Engineer: What is the target?

Analyst: A PhnB protein from Flavobacteriaceae, possibly a single domain of it. The binder is a nanobody.

Engineer: The target sequence is: MKLTPYLAFDGNCQEAMEYYKELLNGTLDVKKFADAPETMETPDFMMQKVMHAQLQFGDQKIYACDTMQPNLVRGNDLHLSLNILDAEEAAAVFNGLAEGGEINMPFKDVFWGGKFGMVKDRFGTQWMISTEEMGAST

The starting nanobody, numbered sequentially along its chain, is: QVQLQESGGGLVQAGGSLRLSCAASGNSDPPILWGWYRQAPGKEREFVAGIYMLYGYYADSVKGRFTISRDNAKNTVYLQMNSLKPEDTAVYYCAAIYSDDFKDYWGQGTQVTVSS

Predicted complex (target, then binder):
């Protein structure tokens, strides 16, 4: 059994995933509906939409697509949490995600140890960045 | 090896209904894109319906009469065919694409015959 985050975007999936690729130093594969075998005959309005994107970084993956649903709604309750032990790298990732986004909690020292911050990036994805694993105290 | 198997075809009178099923095996992940196609004698294979996630799309000739759906737990796609016409007589094929190889896989087909 494995869990892989699958992010939905409203037309800007490729832009978002390229942004995450640069910040996380990952490898990105993007398949648009135009890339599907011609035999599948997808409608014209779908051709430039991202059918499936895969970002790999370290031993982890994030999948993504452009939604076909007419009403993409983002809440305030779901976060992707990254544990990055090197504080300079963690700060760089946090600051990169914060560009054009909304800082919900500044990246700073916290009482449970290390540094922690919360940000909603400009694509609407919510992140937690920490330098220590939650629950890994003495 | 990925295998697709259609079922649910048969003989039905015009105005009737049929429900086709296509079960996939040989991959632990569900397909990312399913399609239904049909081929009448002496004609080229034509697109009928496709489904991506929960989004279904249709050829103009079947809109309002056919509905595509999927059940990922059963690794199965369905085609509900209502208000059938003699022109719908064909061998119906399912097809699928997986995200890991992005290759089209095809079933062997199931015959649908609509009598007037």
């Amino acid at each position: 059994m494995k869990l892989t985050p699958y992010l939905a975007f409203d037309g800007n999936c490729q832009e978002a995933m390229e942004y995450y690729k640069e910040l996380l130093n990952g490898t990105l594969d993007v398949k648009k509906f135009a890339d599907a075998p011609e035999t599948m005959e997808t409608p014209d309005f779908m051709m430039q939409k991202v059918m499936h994107a895969q970002l790999q970084f370290g031993d982890q993956k994030i999948y993504a697509c452009d939604t076909m649903q007419p009403n993409l709604v983002r809440g305030n309750d779901l976060h992707l949490s990254l544990n990055i032990l090197d504080a300079e790298e963690a700060a760089a990732v946090f600051n990169g995600l914060a560009e054009g986004g909304e800082i919900n909690m500044p990246f700073k020292d916290v009482f449970w140890g290390g540094k922690f911050g919360m940000v909603k990036d400009r694509f609407g994805t919510q992140w937690m960045i920490s330098t220590e694993e939650m629950g890994a105290s003495t | 090896q990925v295998q697709l198997q259609e079922s649910g075809g048969g003989l039905v009178q015009a105005g009737g209904s049929l429900r086709l099923s296509c079960a996939a095996s040989g991959n632990s992940d569900p397909p990312i894109l399913w399609g239904w196609y049909r081929q009448a004698p002496g004609k080229e294979r034509e697109f009928v319906a496709g489904i991506y996630m929960l989004y279904g799309y249709y050829a103009d000739s079947v809109k309002g009469r056919f509905t595509i759906s999927r059940d990922n737990a059963k690794n199965t796609v369905y085609l509900q065919m209502n208000s059938l016409k003699p022109e719908d007589t064909a061998v119906y094929y399912c097809a699928a694409i997986y995200s890991d190889d992005f290759k089209d896989y095809w079933g062997q087909g199931t015959q649908v015959t609509v009598s007037s």

Where is the site?

Analyst: It spans the target's Lys31 to His52, running from a strand through short helical stretches and loops into another strand, plus a patch around Cys65 and Met68. Every structure and binding outcome here is a computed prediction, not a measurement.

Engineer: What does M53I do in the binder's CDR2?

Analyst: The mutant ranks worse than the starting design. Met53 rests against the target's Tyr6, whereas isoleucine finds no consistent partner. Its shorter, branched side chain may lack the reach.

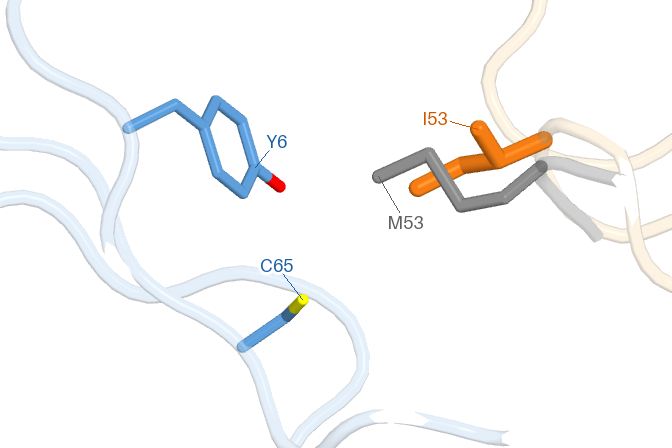
M53I near the target's Tyr6 and Cys65, with the old side chain gray, the new one orange and target residues blue. The close-ups each come from a single predicted structure, whose polar contacts are dashed; some don't hold up in repeat predictions, and the text doesn't count them.

Engineer: And Y57H, also in CDR2?

Analyst: Predicted binding is far weaker. Tyr57 lies against the target's Thr42, Pro43 and Met46, and with histidine the nanobody has no reliable placement. A smaller, more polar ring probably covers that surface poorly.

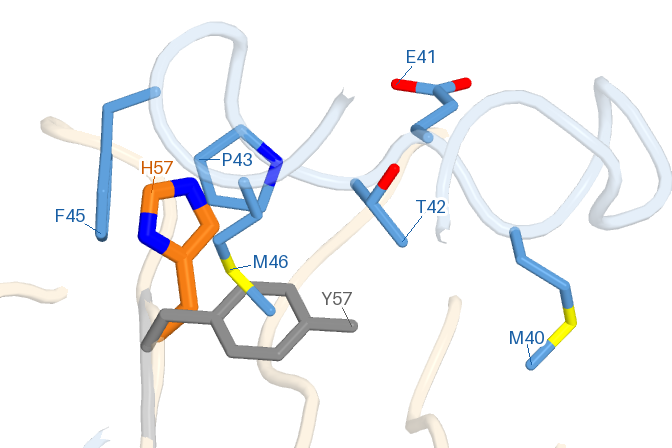
Y57H laid onto the earlier design's pose, beside the target's Thr42, Pro43 and Met46.

Engineer: How does S99D fare in CDR3?

Analyst: It scores far below the starting design. Ser99 sits against the target's His52, while the aspartate mutant yields no dependable complex. Aspartate can pair with histidine, but here its added bulk and charge may be hard to accommodate.

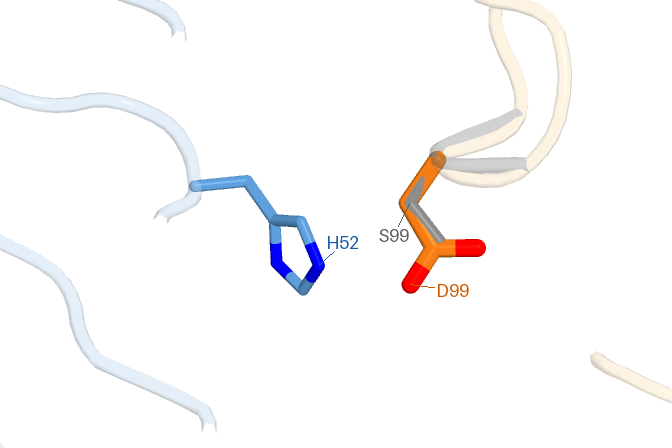
S99D laid onto the earlier design's pose, with the target's His52.

Engineer: What about M53Q?

Analyst: Predicted binding is stronger, and this becomes the working design. Glutamine gives up methionine's contact with the target's Tyr6 and only grazes Cys65 and Met68, so the contacts don't explain the gain. One possibility is that the position suits an unbranched side chain, as methionine and glutamine have and isoleucine does not, with a polar tip more comfortable near water.

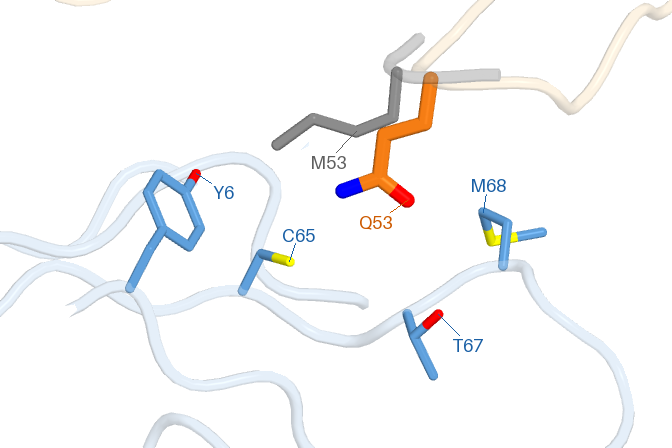
M53Q with the target's Tyr6, Cys65, Thr67 and Met68.

Engineer: With Gln53 in place, what does Y57T do?

Analyst: It ranks far worse. In the working design, Tyr57 hydrogen-bonds to the backbone of the target's Glu41 as well as touching Thr42, Pro43 and Met46. With threonine the binding position becomes uncertain. It retains a hydroxyl, but presumably on too short a side chain to do the same job.

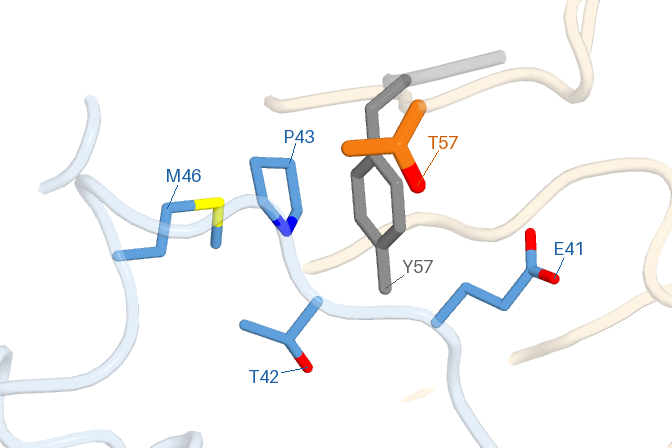
Y57T with the target's Glu41, Thr42, Pro43 and Met46.

Engineer: And a hydrophobic residue there, Y57L?

Analyst: This mutant scores far below the working design, with no trustworthy docking. Leucine could in principle meet the target's Pro43 and Met46, but it has neither tyrosine's flat face nor a polar group for the Glu41 backbone. Hydrophobicity alone seems insufficient.

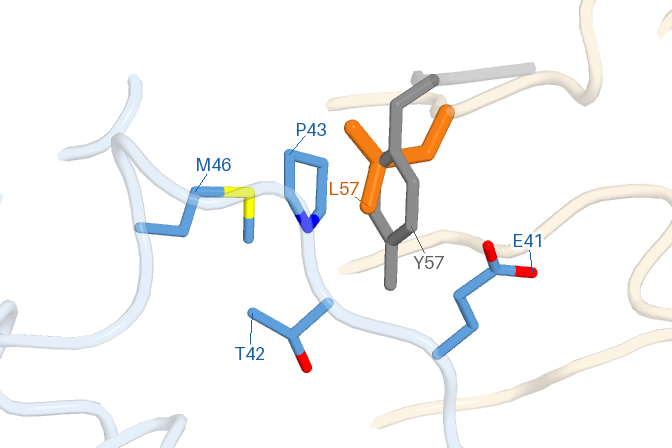
Y57L beside the target's Glu41, Thr42, Pro43 and Met46.

Engineer: What happens with Y57R?

Analyst: Predicted binding is much weaker, and the complex is again poorly defined. Arginine has length and hydrogen-bond donors, and the target's acidic Glu41 and Asp44 are nearby. Still, a flexible, charged chain is probably a poor stand-in for a rigid ring against Pro43.

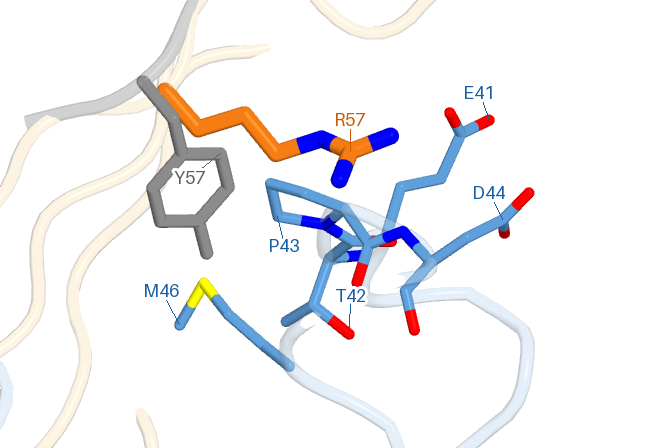
Y57R laid onto the earlier design's pose, with the target's Glu41 to Asp44 and Met46.

Engineer: What does Y52F do in CDR2?

Analyst: It ranks worse. The binder's Tyr52 nestles against the target's Phe33, Met51 and Met68 and hydrogen-bonds to the Met51 backbone. Phenylalanine keeps the same nonpolar partners but loses the bond. Since the two differ only by a hydroxyl, that bond is the likely reason.

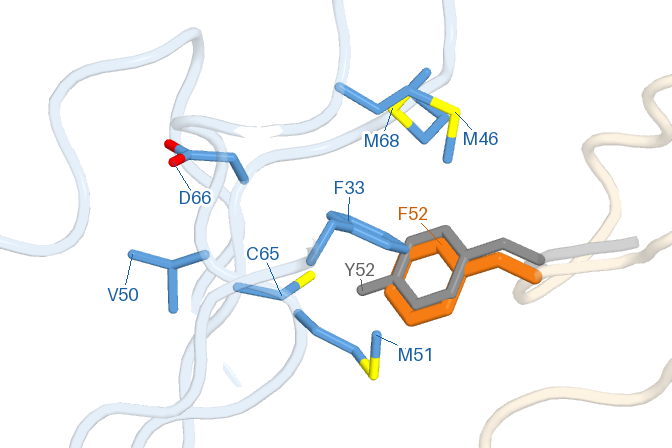
Y52F among target residues including Phe33, Met51 and Met68.

Engineer: How about L33R in CDR1?

Analyst: The mutant scores below the working design. The binder's Leu33 touches the target's Met40. Arginine instead reaches the target's Phe33 and Met51 and hydrogen-bonds to Thr42 and the Glu41 backbone, while the binder's Tyr57 loses its contact with Thr42. The new bonds may not repay the cost of burying a charge and disturbing existing packing.

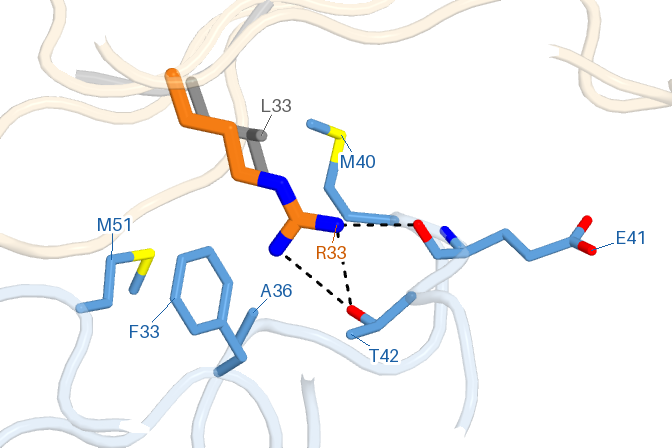
L33R with the target's Phe33, Ala36, Met40, Glu41, Thr42 and Met51.

Engineer: What is the effect of F102P in CDR3?

Analyst: Predicted binding is far weaker. Phe102 spreads across the target's Lys31, Asp35, Ala36 and Met51, whereas proline merely brushes Lys31. The binder's Leu33 gains contact with Met51 and its Tyr98 backbone bonds to Lys31, without making up the difference. Proline probably both leaves the patch uncovered and constrains the loop.

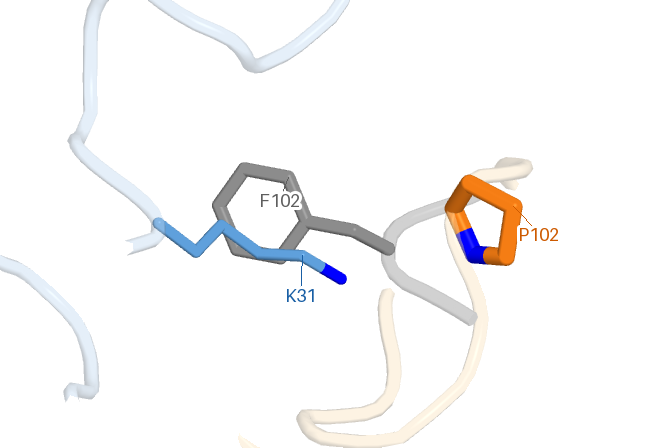
F102P near the target's Lys31, with the old binder laid onto the new pose.

Engineer: And I97W, in the same loop?

Analyst: It ranks worse than the working design. Isoleucine and tryptophan both contact the target's Met40, so the larger ring gains no new partner. The contacts leave the drop unexplained, though the bulk may be awkward here.

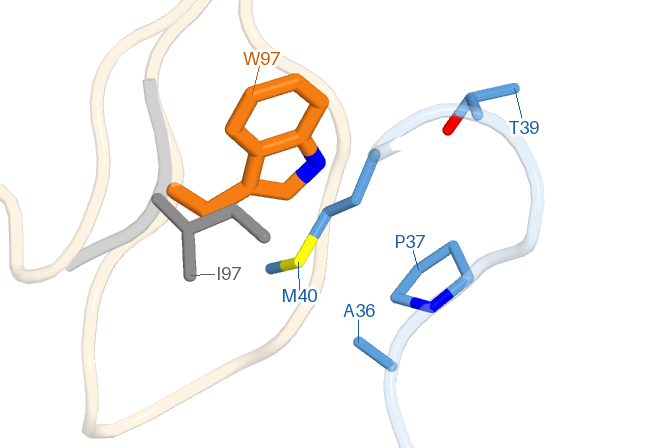
I97W with the target's Ala36, Pro37, Thr39 and Met40.

Engineer: What does Y57I give?

Analyst: A mutant that scores far below the working design and has no convincing placement. Like leucine, isoleucine cannot supply tyrosine's ring against the target's Thr42, Pro43 and Met46, or its bond to the Glu41 backbone. Taken together, the substitutions here suggest that the large ring and its hydroxyl work as a unit, although none separates their roles.

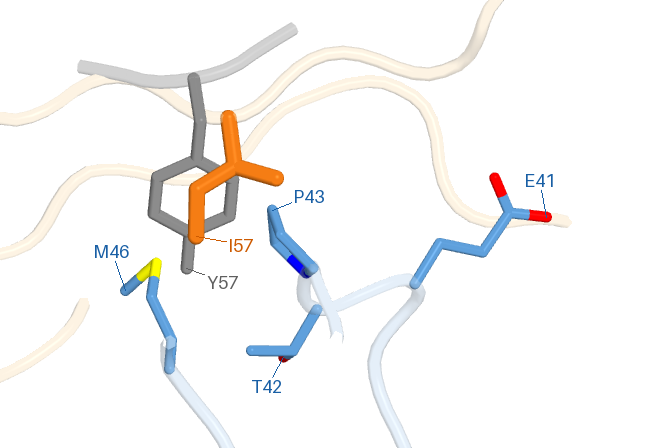
Y57I with the target's Glu41, Thr42, Pro43 and Met46.

Engineer: How does Y52P fare?

Analyst: It ranks far worse. Proline still meets the target's Phe33 and Met68 but loses both the packing and the hydrogen bond with Met51. The surroundings shift too. The binder's Phe47 leaves Glu41, and its Tyr55 trades Phe45 and Met46 for Gln69, while its Leu33 picks up Met51 and its Gln53 picks up Tyr6. That suggests proline unsettles how CDR2 sits, besides removing the aromatic ring.

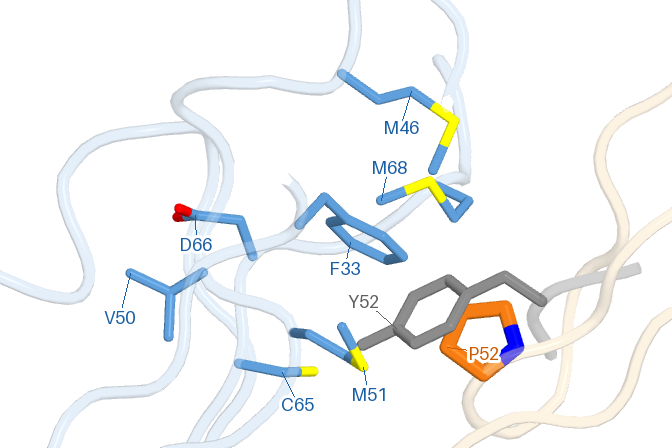
Y52P among target residues including Phe33, Met46, Met51 and Met68.

Engineer: And Y52R?

Analyst: Predicted binding is much weaker, with no reliable arrangement of the two proteins. Tyrosine's partners on the target, Phe33, Met51 and Met68, are all hydrophobic, so a charged group is likely unwelcome among them even if it can donate hydrogen bonds.

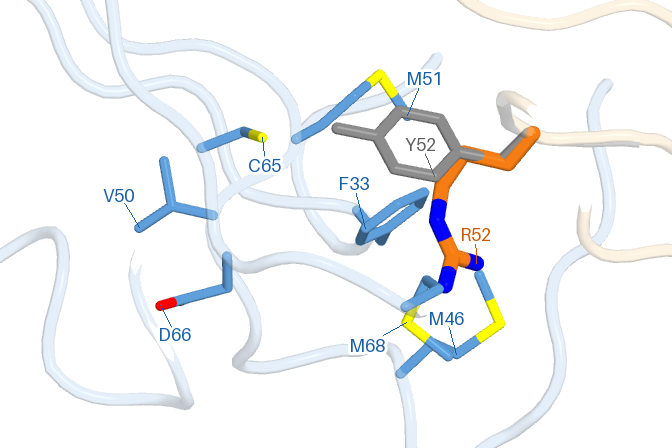
Y52R laid onto the earlier design's pose, near the target's Phe33, Met51 and Met68.

Engineer: What does I97L do?

Analyst: It scores above the working design and takes its place, so Leu97 is carried forward with Gln53. Isoleucine touches the target's Met40, whereas leucine reaches Pro37 and Met51. In the binder's framework, Trp106 gains contact with Thr39, and Tyr37 stops leaning on Met40. Leucine is the same size as isoleucine but branches farther from the backbone. Given the tryptophan result, shape seems to matter more here than bulk.

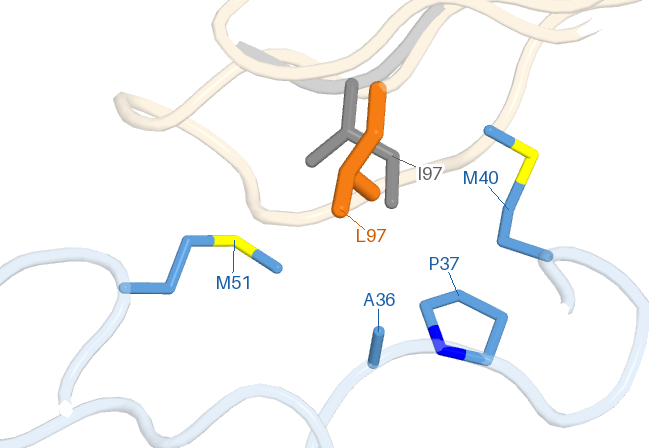
I97L with the target's Ala36, Pro37, Met40 and Met51.

Engineer: What about its CDR3 neighbor, with A96Y?

Analyst: That ranks worse than the new working design. Alanine and tyrosine alike only skim the target's Met40. The binder's Tyr37 gains packing and a backbone hydrogen bond with Met40, but both it and Tyr57 lose their bonds to the Glu41 backbone, and the binder's Tyr55 loses Met46. The ring appears to shift its neighbors while adding little itself.

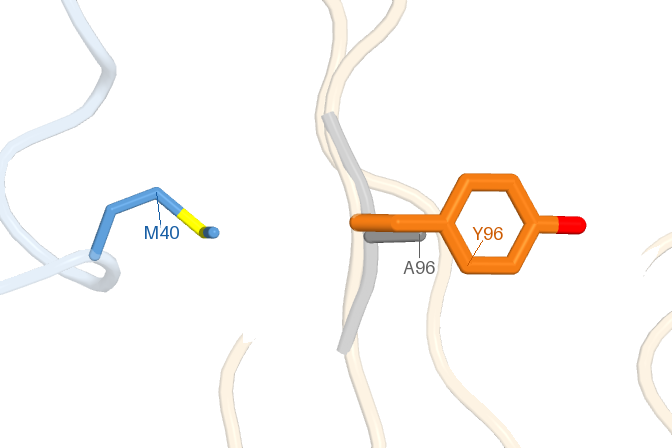
A96Y beside the target's Met40.

Engineer: How does F102L compare?

Analyst: It ranks about level, and the working design keeps Phe102. Leucine holds on to the target's Lys31 and Asp35 but lets go of Ala36 and Met51. The binder's Leu97 picks up Ala36, while its Tyr57 loses the Glu41 bond. Set beside proline, this suggests that a sizeable hydrophobic side chain serves here without having to be aromatic. It also shows that this particular Tyr57 bond can go without an evident penalty.

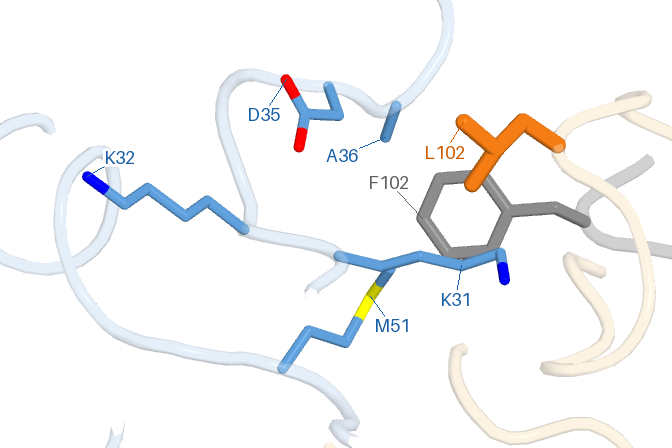
F102L with the target's Lys31, Lys32, Asp35, Ala36 and Met51.

Engineer: And A95R, at the base of CDR3?

Analyst: Predicted binding is far weaker. Ala95 touches the target's Met40. Arginine keeps that contact and adds Thr39, hydrogen-bonding to both its side chain and its backbone. However, the binder's Tyr37 and Tyr57 lose their Glu41 backbone bonds, with Tyr57 switching to the Met40 backbone, and Leu97 comes away from Pro37. The long side chain probably pushes this target loop out of its favored position.

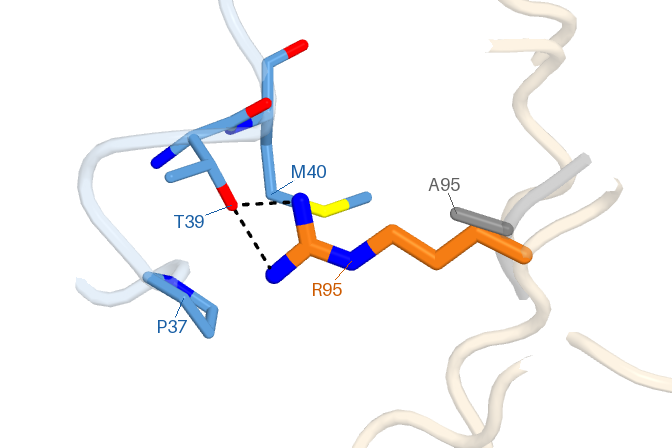
A95R with the target's Pro37, Thr39 and Met40.

Engineer: Which design is best overall?

Analyst: The one carrying M53Q and I97L. It ranks far better than the starting design, and its predicted interface is moderately confident.

Its sequence is: QVQLQESGGGLVQAGGSLRLSCAASGNSDPPILWGWYRQAPGKEREFVAGIYQLYGYYADSVKGRFTISRDNAKNTVYLQMNSLKPEDTAVYYCAALYSDDFKDYWGQGTQVTVSS

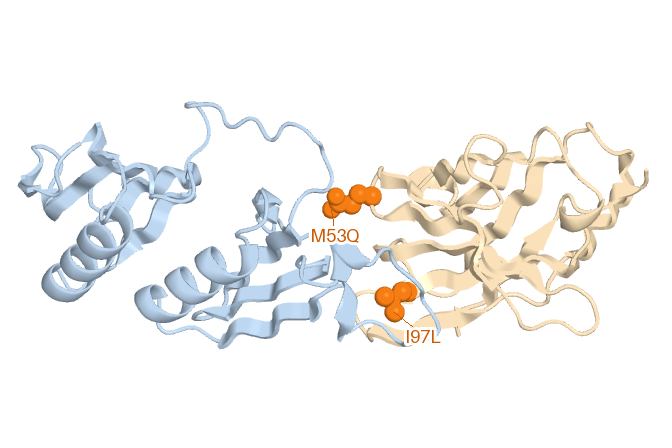
The whole final complex, with the target pale blue, the binder pale orange and the side chains that differ from the start as orange spheres.

Engineer: So what does this target want from a binder?

Analyst: The predictions favor tyrosine at binder positions 52 and 57. The first fits against the target's Phe33, Met51 and Met68 and bonds to the Met51 backbone, while the second covers Thr42 and Pro43 and bonds to the Glu41 backbone. They also favor leucine at 97 against Pro37 and Met51, phenylalanine or leucine at 102 against Lys31 and Asp35, and glutamine at 53. Serine at 99, alanine at 95 and 96, and leucine at 33 each rank above the one alternative tried.

The binder's Ile32, Tyr37, Phe47, Tyr55, Asp104 and Trp106 also form part of the modelled interface, but their preferences are untested. The predictions argue against replacing Tyr52 or Tyr57, putting proline at 52 or 102, adding charge at 33, 95 or 99, and crowding the target's Met40 loop with large side chains, even ones that bring new hydrogen bonds.